The starting design is a 92-residue minibinder that lays its second and third helices across a mostly helical face of its target, a TerB family tellurite resistance protein. All structures and outcomes here are computed rather than measured, with each edit's effect inferred from the predicted interface.

Target sequence: MNIDSNTTLEFYQNLGKLFYAIAAADNVVRDEEIKKVEELVKEYWIHKNITPLVSKNISEQIIMSTFNELNKFKSYNTNDCFSSFISFKKQNEFMFTSKLNSLILKTVGKISASFSGQNKAELIMLARLNIELKK

Starting binder: GINDLVKEIESIKAKLEKDTETDVYKLNQDYWELFITALLRFLDENDLTDKDRKALEKIGFAFRLGIFDSESKQDIIEVFDTAIAKMKKVAQ

Along the binder's second helix, Tyr25 rests against the target's Ser98, Lys99 and Ser102, while Ile36 and Leu40 cover a hydrophobic patch formed by target Leu123, Ile124 and Ala127. The third helix adds nonpolar contacts through Phe61, Leu65 and Phe68. Acidic binder residues pair with target lysines: Asp30 and Glu33 with Lys134, Asp44 with Lys120, and Asp69 with Lys106 and Lys110. Each round edits the best design so far, called the baseline.

Round 1 tries Phe61His, and the modelled interaction gets stronger. The phenylalanine lay against target Gln118, Asn119, Glu122, Leu123 and Leu126. Histidine gives up Leu126 but hydrogen bonds to the backbone of Asn119, so a polar ring may be a better match for this partly polar stretch of loop and helix. Binder Gln29 also gains contacts with target Asn130 and Lys134, which could contribute. The edit joins the baseline.

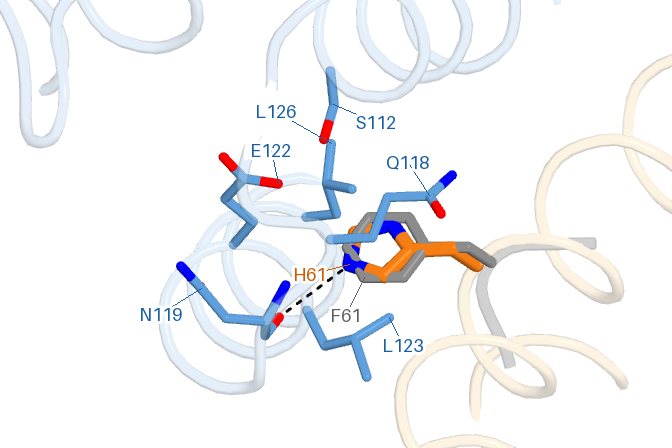
Phe61His beside target Gln118, Asn119, Glu122 and Leu123, with the old side chain in gray, the new one in orange and target residues in blue. Here and below, any dashes link polar atoms that lie close in one sampled model; the text counts only contacts that most of the models share.

In round 2, Asn28Gln is predicted to stabilize the complex. On the second helix, the asparagine only grazed target Ser102, whereas glutamine forms a hydrogen bond with it. The extra methylene probably brings the same amide group within reach. Gln28 is carried forward.

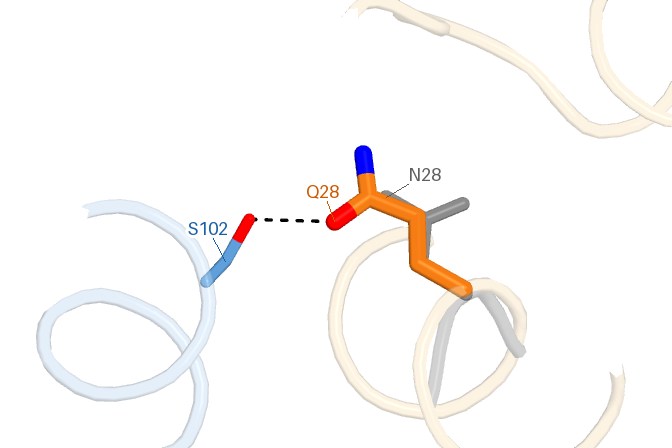
Asn28Gln next to target Ser102.

Round 3 brings Asp30Thr, which is expected to hurt. The aspartate formed a salt bridge with target Lys134, and the neutral threonine finds no lasting partner on the target. Losing the charge pair is the likely cost, and Asp30 stays.

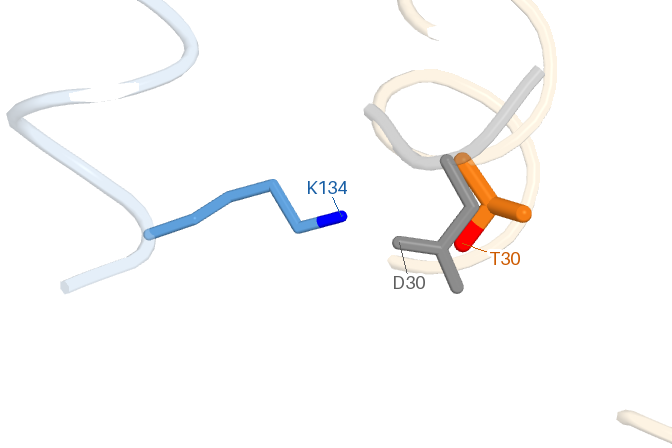
Asp30Thr with target Lys134.

For Gln29Glu in round 4, the predicted effect is strongly negative. Glutamine touched target Leu105, Asn130 and Lys134, with a side-chain hydrogen bond to Asn130. Glutamate keeps a backbone hydrogen bond to Asn130, but its side chain leaves Leu105 and bonds to target Ser98 and Asn101, while binder Asp23 loses its own bond to Ser98. A carboxylate cannot donate a hydrogen bond as an amide can, which may drive the rearrangement. The edit is dropped.

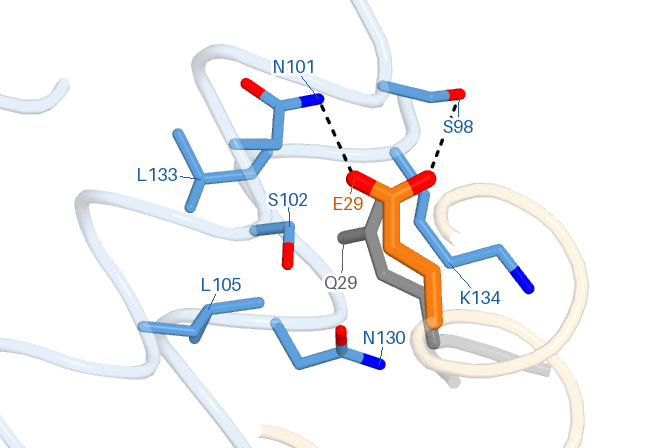
Gln29Glu among target Ser98, Asn101, Leu105, Asn130 and Lys134.

Round 5 tests Asp44Trp, and the modelled interaction gets weaker. The salt bridge to target Lys120 disappears, and the large indole ring settles on nothing in the target that might replace it. The baseline keeps Asp44.

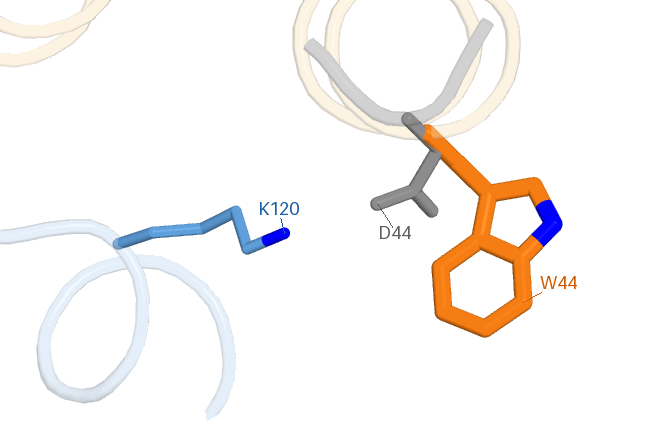
Asp44Trp with target Lys120.

In round 6, Glu33Gln is predicted to be harmless, though no improvement. A salt bridge to target Lys134 gives way to a hydrogen bond with Asn130 and contact with Ile131. The new contacts may offset the lost one, especially with binder Asp30 still paired to that lysine. Glu33 remains.

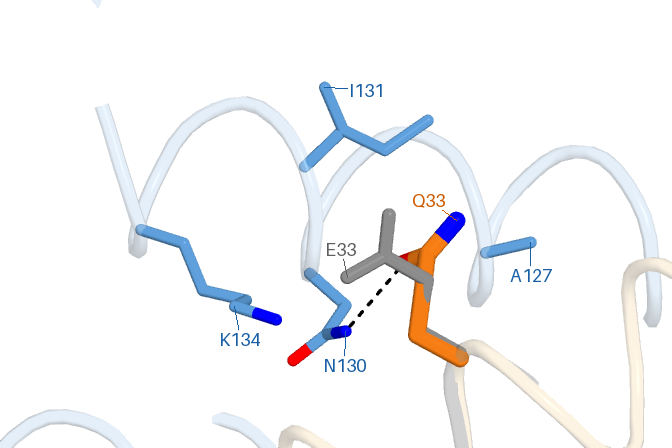
Glu33Gln near target Asn130, Ile131 and Lys134.

Round 7's edit, Glu57Asp, is predicted to destabilize the complex. Both acids sit on the third helix against target Asn119 and Lys120, so the local contacts don't explain the result. Farther away, binder Gln29 loses its side-chain hydrogen bond and packing with target Asn130, though the connection is uncertain. Glu57 stays.

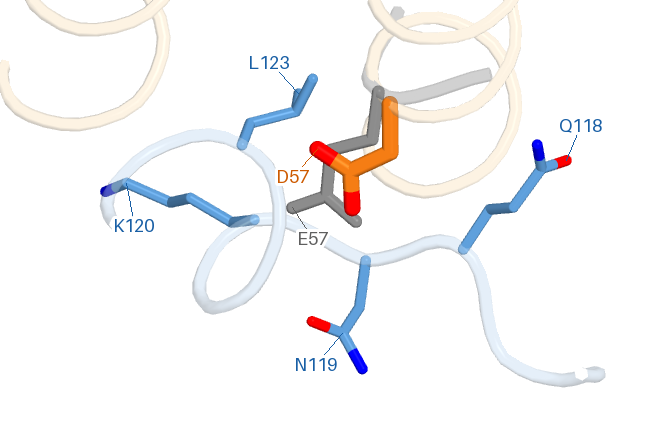
Glu57Asp beside target Asn119 and Lys120.

Leu39Val, in round 8, leaves the modelled interaction about the same. This second-helix leucine only brushes target Leu123, so there is probably little to lose when the shorter valine falls out of contact. The baseline is unchanged.

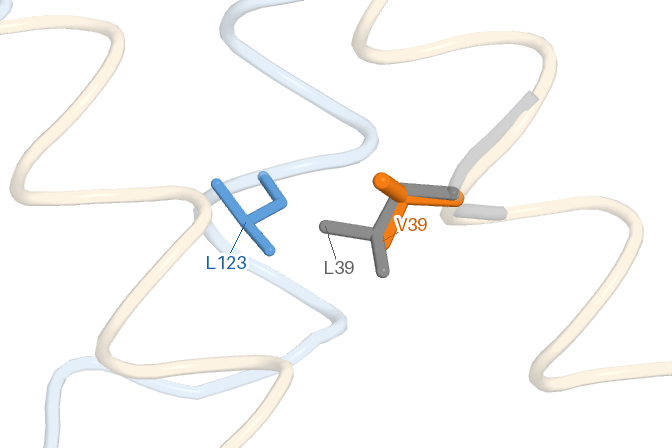
Leu39Val with target Leu123.

Round 9 tries Tyr25Asp, which is predicted to be very harmful. Aspartate still touches target Ser98 and Ser102, and even hydrogen bonds to the latter, but it loses Lys99. Among other shifts, binder Asp23 and Gln29 lose hydrogen bonds to target Ser98 and Asn130, respectively. New polar contacts apparently cannot make up for the broad surface of the ring, and the edit is discarded.

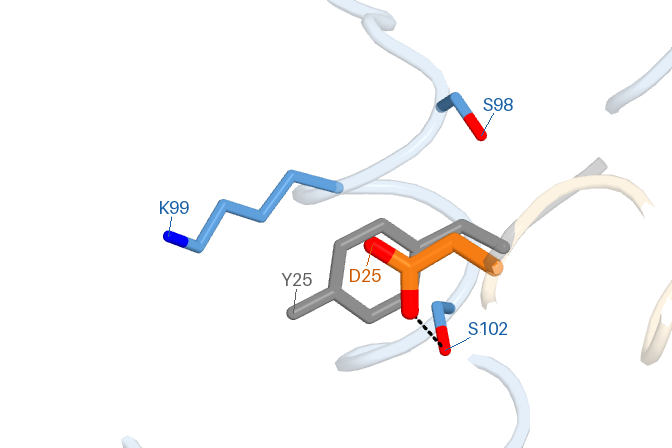
Tyr25Asp beside target Ser98, Lys99 and Ser102.

With Tyr25Gln in round 10, the modelled interaction gets much weaker. Glutamine also keeps the target's two serines and loses Lys99. Since it is neutral, the charge of aspartate is unlikely to be the whole story in the previous round, and the missing aromatic ring is the more plausible shared cause. Tyr25 is retained.

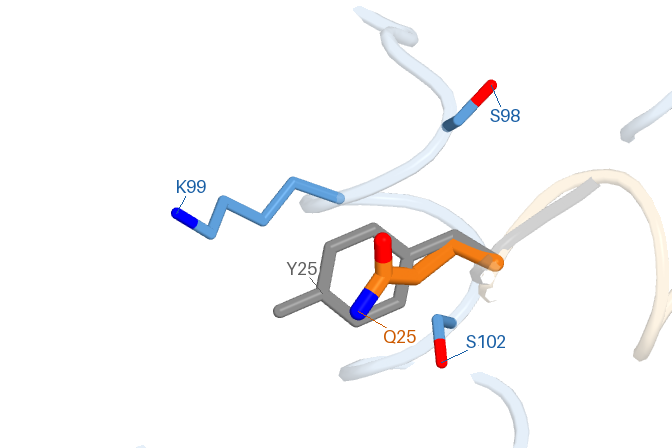
Tyr25Gln with target Ser98, Lys99 and Ser102.

In round 11, Gln28Ile is expected to hurt badly. Isoleucine has no polar group to maintain the hydrogen bond with target Ser102 and makes only glancing contact. Together with round 2, this suggests that the position needs both reach and a hydrogen-bonding tip. Gln28 stays.

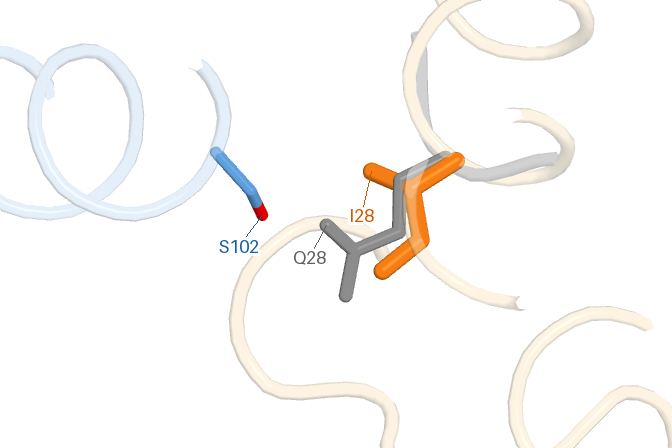
Gln28Ile next to target Ser102.

Round 12 brings Arg64His, and the predicted effect is positive. From the third helix, arginine lay against target Gly109 and Leu126 and hydrogen bonded to the Gly109 backbone. Histidine keeps only Leu126, so the contacts don't account for the gain. One possibility is that a compact, mostly neutral ring suits this lysine-rich face better than a long, positive side chain. His64 enters the baseline.

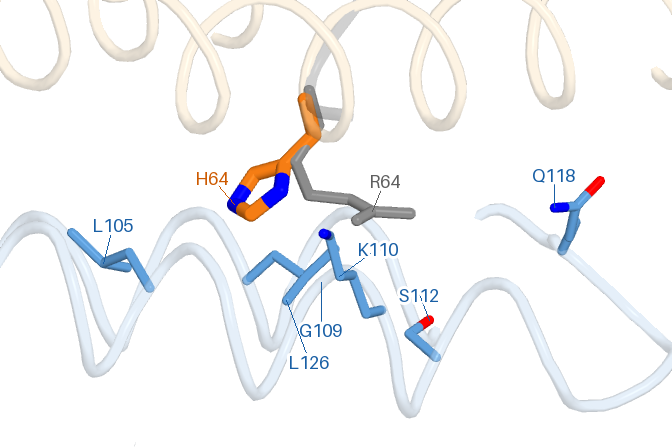
Arg64His among target Leu105, Gly109, Lys110 and Leu126.

Round 13 tests Glu57Tyr, with essentially no predicted effect. Tyrosine meets target Asn119, Lys120 and Leu123, just as glutamate does in the current baseline, although binder His61 loses a hydrogen bond to the backbone of target Gln118. Given the aspartate result, reach may matter more here than charge. Glu57 is kept.

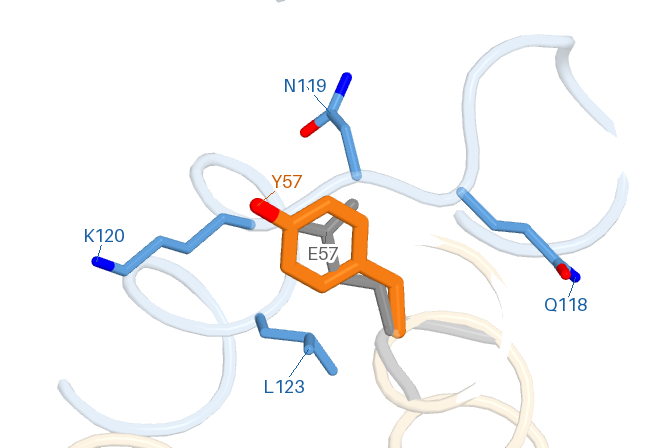
Glu57Tyr beside target Asn119, Lys120 and Leu123.

In round 14, Asp44Asn is expected neither to help nor to hurt. The salt bridge with target Lys120 becomes a hydrogen bond, and binder Gln29 picks up a bond to target Asn101. A neutral polar partner for the lysine seems to suffice, something tryptophan did not provide. Asp44 remains.

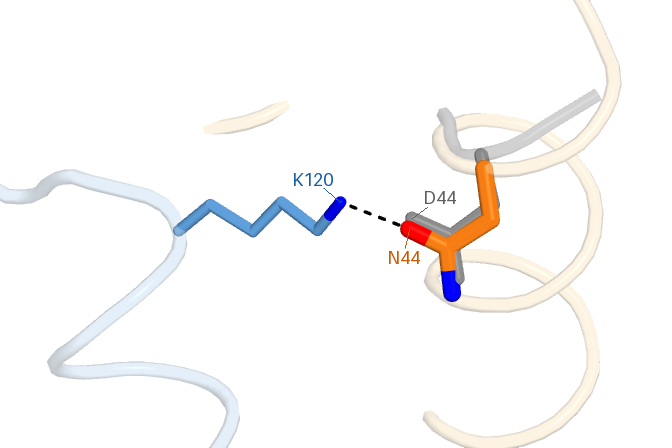
Asp44Asn with target Lys120.

Round 15's edit is Tyr25Phe, and the modelled interaction holds about steady. Phenylalanine stays against target Ser98 and Ser102 but loses Lys99, as aspartate and glutamine did. That points to the ring as the important feature, with the hydroxyl and the Lys99 contact apparently dispensable. The baseline keeps tyrosine.

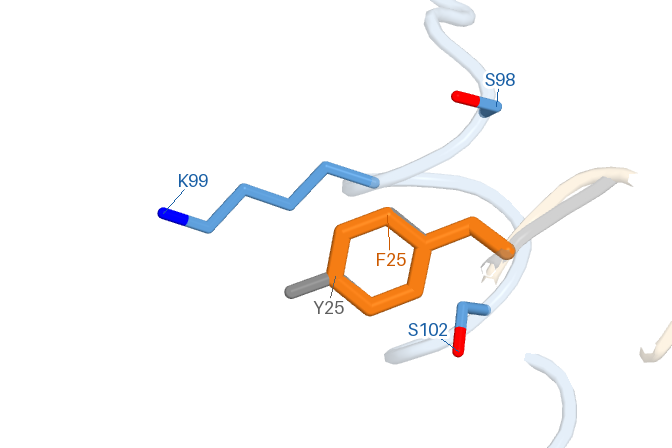
Tyr25Phe near target Ser98, Lys99 and Ser102.

For Asp44Glu in round 16, the predicted effect is neutral. The longer acid preserves the salt bridge with target Lys120, whose flexible side chain can probably absorb the difference. The edit is not adopted.

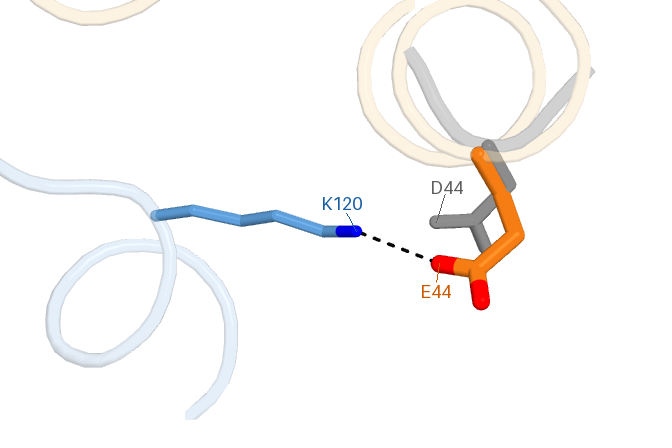
Asp44Glu next to target Lys120.

Round 17 tries Leu39Gln, which is predicted to make little difference. Like leucine, glutamine merely skims target Leu123, consistent with a position at the margin of the interface. Leu39 stays.

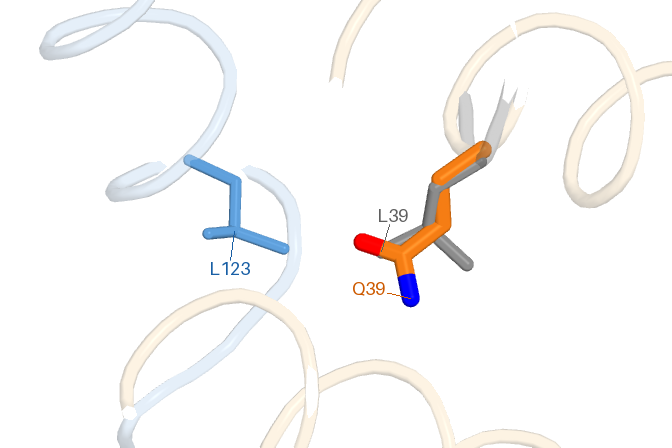
Leu39Gln with target Leu123.

The best design overall is the baseline set in round 12, carrying Asn28Gln + Phe61His + Arg64His. Its modelled interaction is much stronger than that of the starting design, and its interface is predicted with confidence.

Final binder: GINDLVKEIESIKAKLEKDTETDVYKLQQDYWELFITALLRFLDENDLTDKDRKALEKIGHAFHLGIFDSESKQDIIEVFDTAIAKMKKVAQ

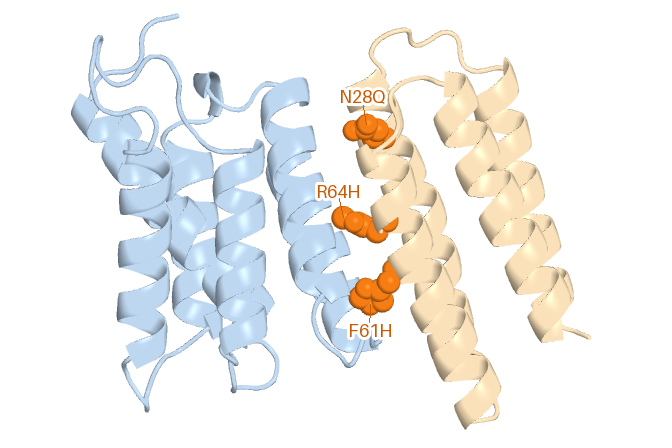
The whole final complex, with the target in pale blue, the binder in pale orange and the side chains changed by Asn28Gln + Phe61His + Arg64His as orange spheres.

Against this target, the predictions favor a particular cluster on the binder's second helix: an aromatic ring at position 25 over target Ser98 and Ser102, a glutamine at 28 that reaches Ser102, and a neutral glutamine at 29 engaging Asn130. On the third helix, they favor histidine at 61, beside the backbone of the target's Gln118 and Asn119 loop, and histidine over arginine at 64.

They also favor partners for the target's lysines, with an acid at binder position 30 for Lys134 and an acid or amide at 44 for Lys120. Position 57 accepts glutamate or tyrosine, while 33 and 39 tolerate the replacements tried. Binder Trp32, Ile36, Leu40, Leu43, Leu65 and Phe68 supply further packing, and Asp23 and Asp69 add polar contacts, but their importance is untested.

The largest predicted losses, and so the main things to avoid, come from replacing the ring at 25 with a smaller polar group, putting a branched hydrophobic residue at 28, or placing a negative charge at 29. Shortening the side chain at 57, or leaving 30 or 44 unable to engage its target lysine, is also expected to hurt.